Mutating a nanobody against an ArsR-type protein

The target is a bacterial protein containing an ArsR-type helix-turn-helix domain. Its largely helical site combines nonpolar side chains with polar and charged ones.

Target sequence: MHAAQSRTDEQLRALADPTRRAIVAMVAQGEHPAGRIAESFAMTRPAVSRHLRVLRLAGLIAMREDGTQKLYTADLDTLRALSTWFAGFWDTGLPRLKDLAETEAKST

Starting nanobody: EVQLVESGGGLVQAGGSLGLSCSASGLTFRVLATGWYRQAPGKQREFVARIFAGGSTDYADTVKGRFTISRDNAKNTVYLQMNSLKPEDTAVYYCSSLTTSANVYWGQGTLVTVSS

Backbone model:
Amino acid sequence: MHAAQSRTDEQLRALADPTRRAIVAMVAQGEHPAGRIAESFAMTRPAVSRHLRVLRLAGLIAMREDGTQKLYTADLDTLRALSTWFAGFWDTGLPRLKDLAETEAKST
Amino acid sequence: EVQLVESGGGLVQAGGSLGLSCSASGLTFRVLATGWYRQAPGKQREFVARIFAGGSTDYADTVKGRFTISRDNAKNTVYLQMNSLKPEDTAVYYCSSLTTSANVYWGQGTLVTVSS
């Protein structure tokens, strides 16, 4: 569990910044180039690139190259896992949710 | 409180046109993007079109060339012009805005029915 805890710490640190939260929300809606993100936030490209790097190192967003552009999207599986982690603080239904998921798929 | 209100839905014959609008009130954070989504009965909600604060736009492949999204900043209103409508475009259309607070706001939806 050390790797999972260390990754959670990085994710929480990355999301403490309001701008980075909004960037994640934007790229959760679809793939976007850094230029569009910068224009939407009225920020310079270097300023946006620093935020994107922090988010990428935390595993909250992914990047792929498409010809001349780098395209960013949210890592929805990572966001979903973080949501489940938060739910564990007050939701005693986590074992029940796990049982339902295992009913739909083979045990791993 | 932030409110998005869609209007312009209705019944239209295939091949016709319809304009939707989405009026926003109560906004206190910068709007990063406003978009239209649609949901037909028994189907998942799907993306239709989006306009970003910088003015760029995205469209779903199924509506490219037929639908146009635009914005009037003075009225805090986003429009969706729908041309060459098909029965497959029948759905409830929802407006959605993302702000710098990282919150996503949704309207209540407006029904568009395209009859053959």
């Amino acid at each position: 569990m050390h790797a999972a805890q260390s990754r959670t710490d990085e994710q929480l640190r990355a999301l403490a910044d309001p701008t980075r939260r909004a960037i994640v929300a934007m790229v959760a809606q679809g793939e976007h180039p850094a230029g569009r993100i910068a224009e939407s936030f009225a920020m310079t490209r270097p300023a946006v690139s620093r935020h994107l790097r922090v988010l990428r190192l935390a595993g909250l967003i992914a990047m792929r190259e498409d010809g001349t552009q780098k395209l960013y999207t949210a890592d929805l599986d990572t966001l979903r896992a973080l949501s489940t982690w938060f739910a564990g603080f007050w939701d005693t239904g986590l074992p029940r949710l796990k049982d339902l998921a295992e009913t739909e798929a083979k045990s791993t | 409180e932030v409110q998005l209100v869609e209007s312009g839905g209705g019944l239209v014959q295939a091949g016709g046109s319809l304009g939707l609008s989405c009026s926003a009130s109560g906004l206190t954070f910068r709007v990063l993007a406003t978009g239209w989504y649609r949901q037909a009965p028994g189907k998942q909600r799907e993306f239709v079109a989006r306009i970003f604060a910088g003015g760029s736009t995205d469209y779903a492949d199924t509506v490219k060339g037929r639908f146009t999204i635009s914005r009037d900043n003075a009225k805090n209103t986003v429009y969706l012009q729908m041309n060459s409508l098909k029965p497959e475009d029948t759905a409830v259309y929802y407006c959605s805005s993302l702000t710098t607070s990282a919150n996503v706001y949704w309207g209540q939806g407006t029904l568009v029915t395209v009859s053959s």

Numbering is sequential along each chain, with no antibody scheme. Initially, binder Leu32 in CDR1, Phe52 in CDR2 and Leu98 in CDR3 cover the surface around target Met26 and Phe41, with polar contacts to target Gln29, Arg36 and Ser40 alongside. Each candidate is made from, and compared with, the template, meaning the best design so far. All structures and changes in binding are computed predictions, unconfirmed by measurement.

1. R30P with F52L is predicted to destabilize the complex greatly. In the template, Arg30 hydrogen-bonds to the backbone of target Ser40, and Phe52 rests against target Met26, His32 and Arg36. The candidate has no reliable pose, and losing either the donor or the ring could be responsible.

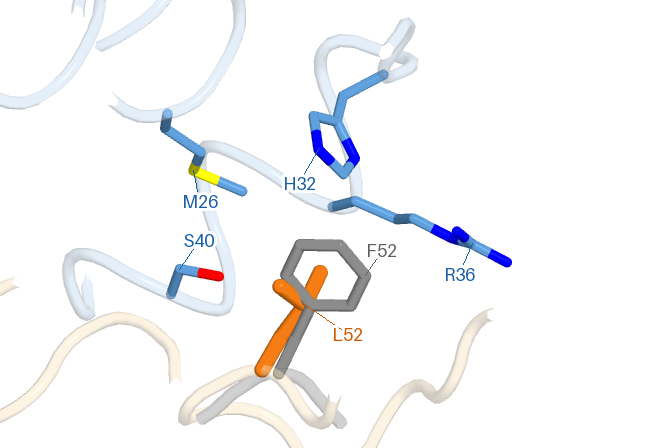
F52L is shown with the old side chain gray, the new one orange, and target Met26, His32, Arg36 and Ser40 blue. Dashes in these pictures mark polar contacts in a single prediction; the description keeps to bonds found in a majority of the models.

2. L32D makes predicted binding far weaker. Binder Leu32 lies against target Ser40 and Phe41, whereas the mutant cannot be placed with confidence. A carboxylate probably gains little beside a phenyl ring to repay the loss of surrounding water.

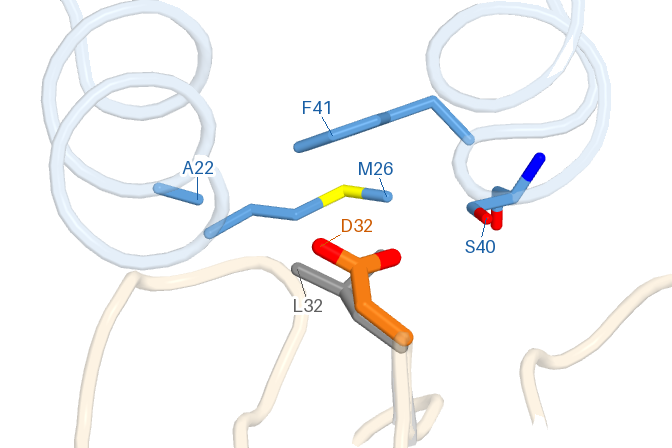
L32D is overlaid on the template pose beside target Ala22, Met26, Ser40 and Phe41.

3. G54Q with S56E substantially underperforms in silico. Binder Gly54 originally grazes target Glu39 and Ser40, while Ser56 hydrogen-bonds to target Arg36. The candidate docks differently, with Glu56 touching target Pro18 and forming a salt bridge to target Arg21, which Gln54 just reaches. The new charge pair apparently cannot replace the original arrangement.

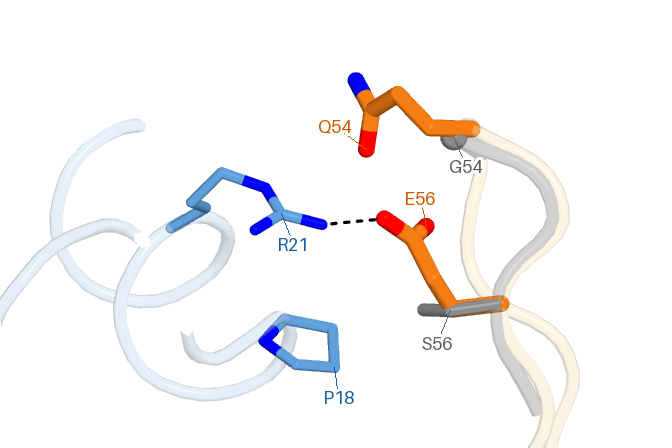
S56E and G54Q appear near target Pro18 and Arg21, with the template overlaid on the new pose.

4. With F52I and L98Y, the modelled interaction gets much weaker. The binder loses its ring against target Met26, His32 and Arg36, and gains a bulky one where Leu98 meets target Ala25, Met26 and Gln29. No dependable pose emerges, and either change could spoil the fit.

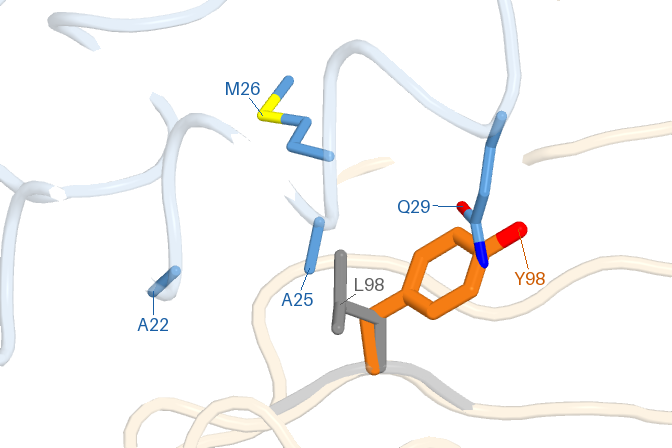
L98Y is superimposed on the template pose by target Ala22, Ala25, Met26 and Gln29.

5. R30F with L98I gives far weaker predicted binding. Phenylalanine cannot reproduce the hydrogen bond to target Ser40, and isoleucine moves the side-chain branch that faces target Ala25, Met26 and Gln29. The docking is uncertain, and the two effects cannot be separated.

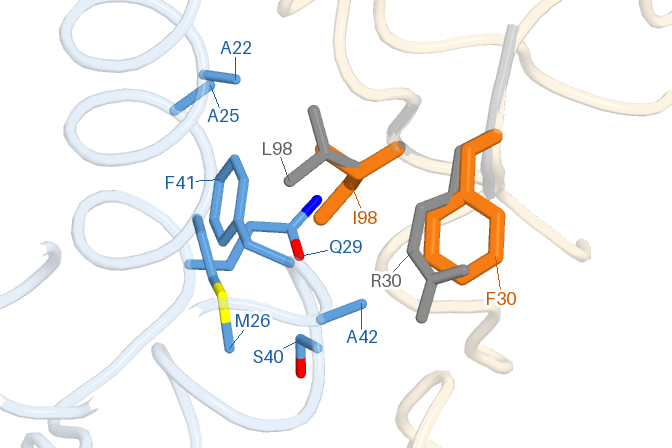
L98I and R30F are laid onto the template pose near target Ala25, Met26, Gln29, Ser40 and Phe41.

6. L32I with F52G is predicted to destabilize the complex severely. Glycine removes the entire side chain facing target Met26, His32 and Arg36, while isoleucine reshapes the one facing target Ser40 and Phe41. Lost packing may explain why the binder finds no clear position.

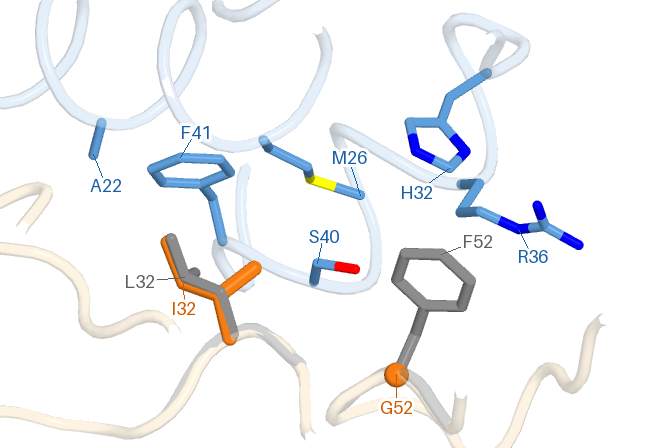
L32I and F52G are overlaid on the template pose by target Met26, His32, Arg36, Ser40 and Phe41.

7. S56R underperforms by a wide margin in silico. A small hydroxyl bonded to target Arg36 gives way to a long, positive side chain, and no reliable complex results. Crowding and charge repulsion are both plausible causes.

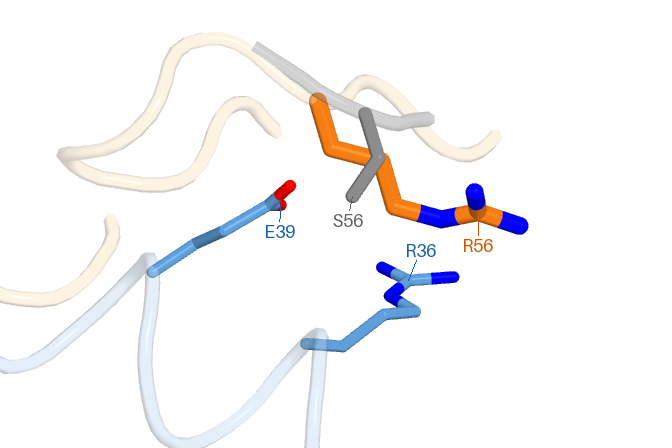
S56R is shown with target Arg36 and Glu39.

8. A33F is predicted to stabilize the complex and joins the template. Binder Ala33 scarcely reaches target Gln29, but Phe33 lies against both it and target Met26, probably filling unused space. Binder Arg30 also gains contact with target Phe41 and a hydrogen bond to the backbone of target Glu39, while framework Tyr37 bonds to target Gln29.

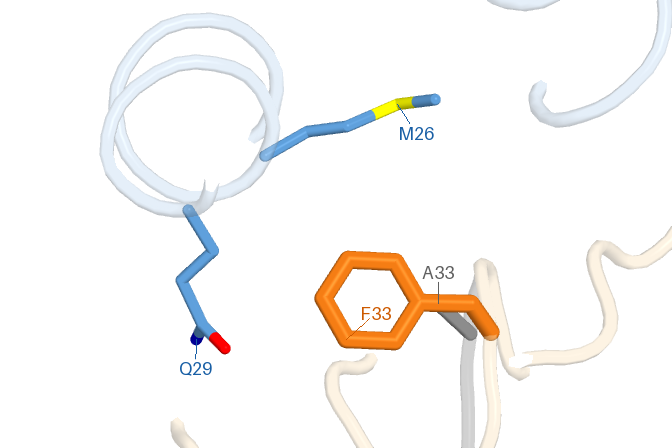
A33F appears beside target Met26 and Gln29.

9. L98V makes the modelled interaction much weaker. Binder Leu98 now contacts target Ala25 and Met26, and shortening it by one carbon leaves the pose unresolved. In this template, valine may reach that nonpolar patch poorly.

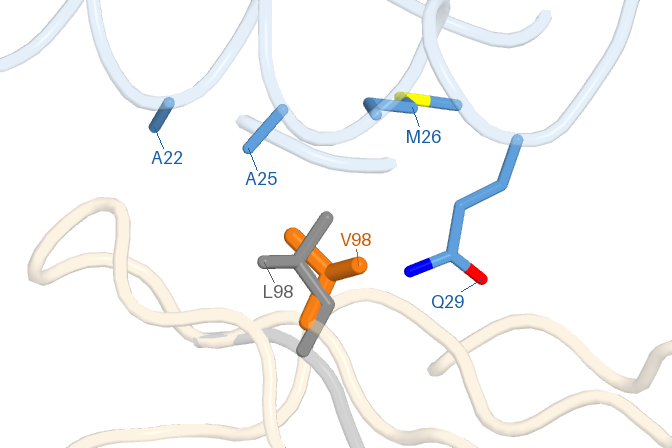
L98V is shown with target Ala22, Ala25, Met26 and Gln29.

10. With F52Y, predicted binding is far weaker. The ring still meets target Met26, His32 and Arg36, and tyrosine adds a hydrogen bond to that histidine. Binder Phe33 and Arg50 also reach target His32, and the Gly55 backbone bonds to target Glu39. However, binder Arg30 loses its bond to target Glu39, Ser56 its bond to target Arg36, and Ala53 its contact with target Ser40. These losses may outweigh the gains.

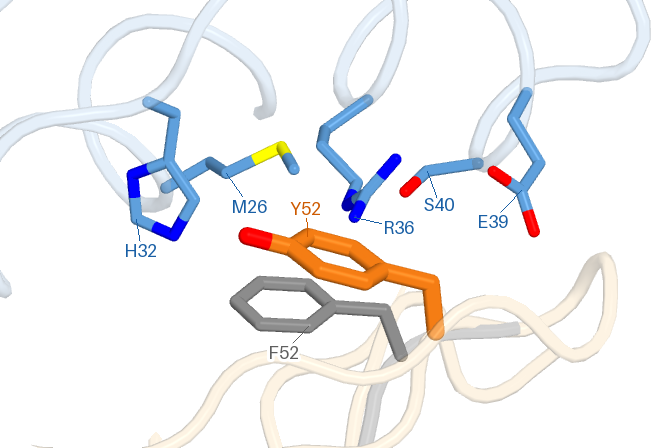
F52Y appears among target Met26, His32, Arg36, Glu39 and Ser40.

11. T100D leaves predicted binding essentially unchanged, and the template keeps Thr100. Both side chains lie against target Phe41, suggesting that this position is exposed enough to tolerate a charge.

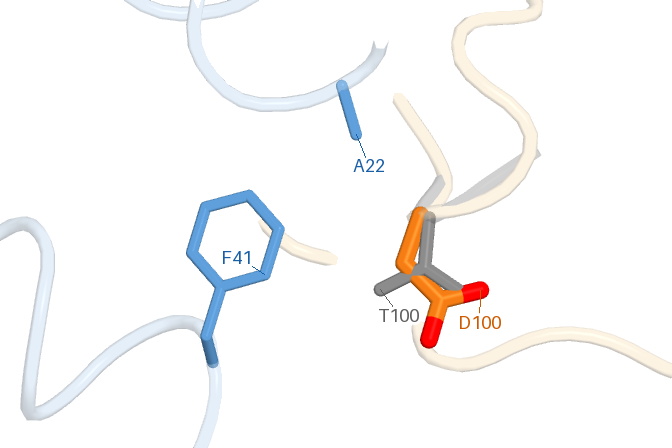
T100D is shown beside target Ala22 and Phe41.

12. G54E with D58Y is predicted to destabilize the complex greatly. Tyrosine removes the binder's salt bridge to target Arg36, while glutamate introduces negative charge near target Glu39. Either could account for the lack of a trustworthy pose.

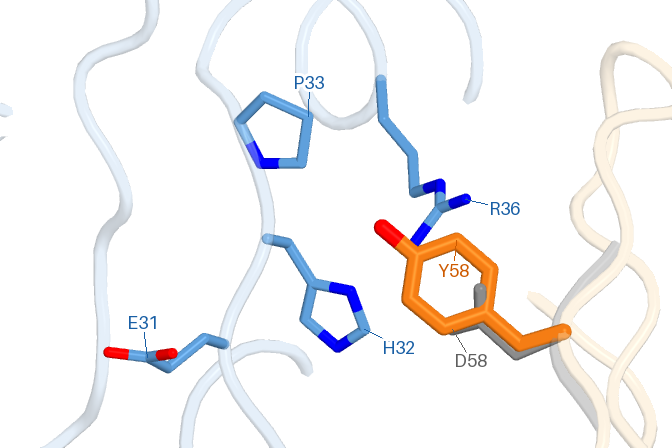
D58Y is overlaid on the template pose near target Glu31, His32, Pro33 and Arg36.

13. D58P heavily underperforms in silico. The charge partner of target Arg36 again disappears, and the binder's placement becomes uncertain. This supports a role for the salt bridge, although proline may also distort the binder's strand.

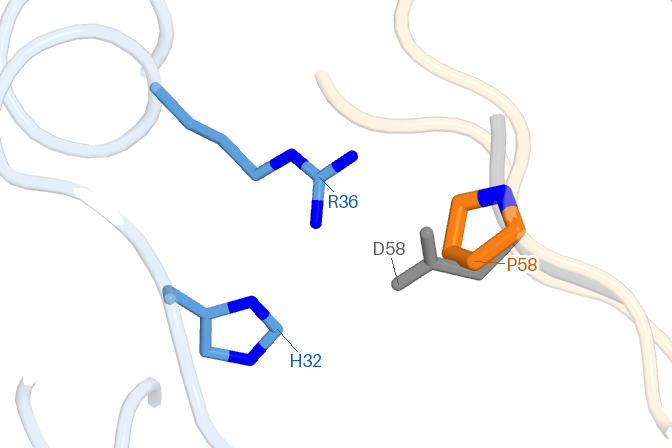
D58P is superimposed on the template pose beside target His32 and Arg36.

14. F52Y with L98V makes predicted binding stronger, and both enter the template. Binder Tyr52 keeps the ring contacts and hydrogen-bonds to target His32, while Val98 still meets target Ala25 and Met26. Binder Leu32 gains target Met26, and Phe33 gains target His32. Framework Tyr37 shifts its bond to the backbone of target Gln29, and Arg30 loses target Glu39 and Phe41. Each mutation alone greatly underperforms on the same template, so their effects are not additive. Perhaps the smaller valine lets the binder settle where tyrosine fits.

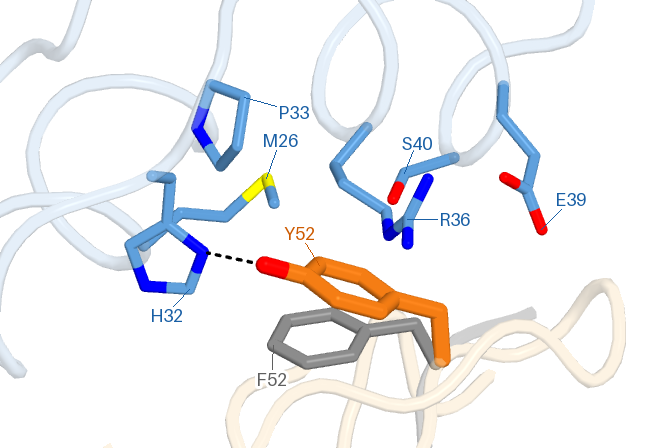
F52Y is shown with target Met26, His32, Pro33, Arg36, Glu39 and Ser40.

15. With L32F and A102S, the modelled interaction gets far weaker. Binder Phe32 retains leucine's partners and adds target Ala22, but Ser102 only brushes target Arg21, against which alanine rested. Binder Tyr52 also loses target Met26, possibly because the added ring disturbs the packing there.

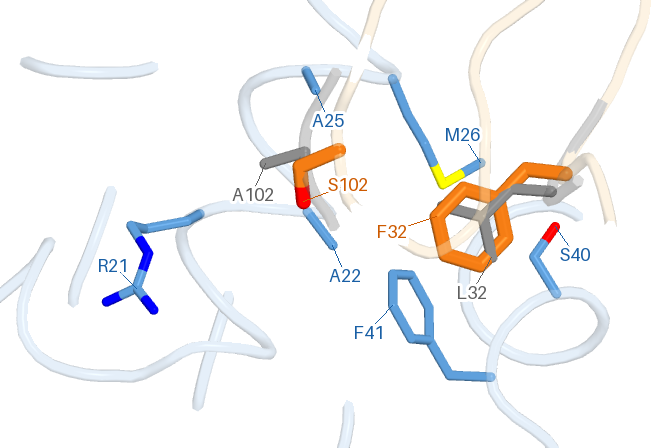
L32F and A102S appear with target Arg21, Ala22, Ala25, Met26, Ser40 and Phe41.

16. L32V with S56D is predicted to destabilize the complex severely. Valine shortens the side chain spanning target Met26, Ser40 and Phe41. Binder Ser56 now touches target Arg36 and hydrogen-bonds to target Glu39, which aspartate could repel. Without a credible pose, both explanations remain tentative.

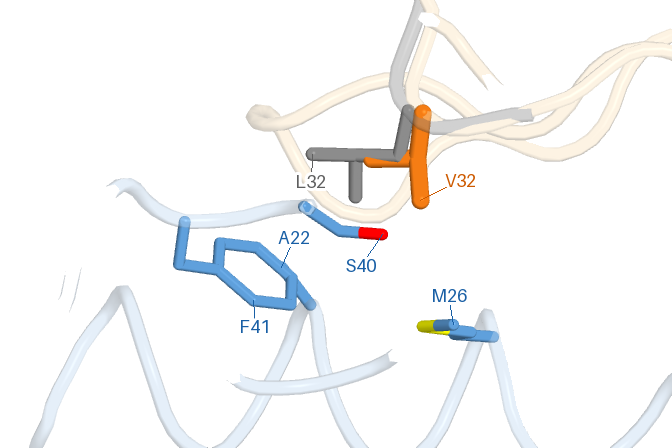
L32V is shown near target Ala22, Met26, Ser40 and Phe41.

17. A53G with V104A outperforms the template in silico, and both are carried forward. Binder position 53 has no persistent contact before or after, and Ala104 only skims target Gln29, which valine pressed against. That glutamine gains hydrogen bonds from binder Tyr37 and Ser96 and contact with Val98, although its backbone loses binder Arg50. Trimming position 104 may give it room, but neither mutation is tested alone.

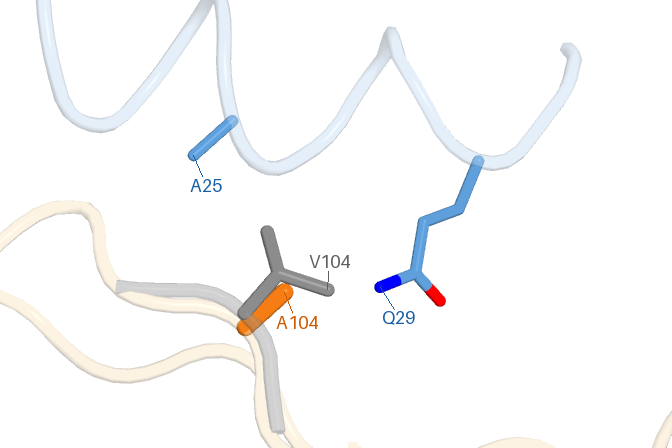
V104A appears beside target Ala25 and Gln29.

18. A102Y gives much weaker predicted binding. Tyrosine keeps alanine's contact with target Arg21, hydrogen-bonds to it and reaches target Ala22. Meanwhile, binder Leu32 trades target Ser40 for Ala22, and binder Tyr37 and Ser96 lose their bonds to the side chain of target Gln29. The larger residue seems to shift the binder, making a local gain at a greater cost elsewhere.

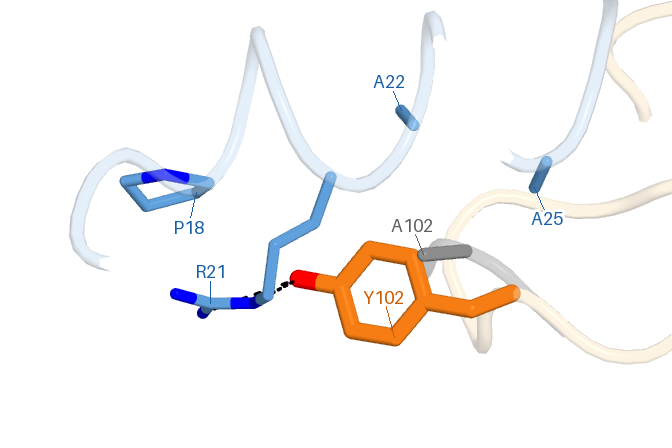
A102Y is shown with target Pro18, Arg21, Ala22 and Ala25.

The best design is candidate 17, carrying A33F, F52Y, A53G, L98V and V104A. Its interface is modelled with confidence, and its predicted binding is far stronger than that of the starting nanobody.

Final sequence: EVQLVESGGGLVQAGGSLGLSCSASGLTFRVLFTGWYRQAPGKQREFVARIYGGGSTDYADTVKGRFTISRDNAKNTVYLQMNSLKPEDTAVYYCSSVTTSANAYWGQGTLVTVSS

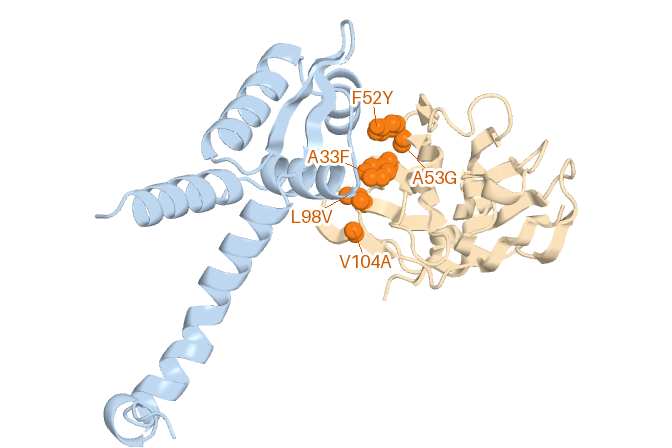
The final complex shows the target in pale blue, the binder in pale orange and side chains that differ from the start as orange spheres.

Against this target, the predictions favor a close nonpolar fit around target Met26, supplied by binder Leu32, Phe33, Tyr52 and Val98, with the last two introduced together. They also favor polar partners around that core: acidic Asp58 and small, neutral Ser56 for target Arg36, the Tyr52 hydroxyl for target His32, and the Tyr37 and Ser96 hydroxyls for target Gln29, which also rests against binder Trp106. Binder Arg30 and Arg50 donate hydrogen bonds to the target backbone, while positions 53, 102 and 104 are small in the best design.

On the binder, the predictions argue against aspartate at 32, arginine at 56, proline at 58 and tyrosine at 102. Paired mutations suggest further caution about resizing Leu32, replacing Arg30 or Gly54, making position 56 acidic, or removing the ring at 52. An added contact is not enough to improve predicted binding, because it must be weighed against what shifts across the rest of the interface.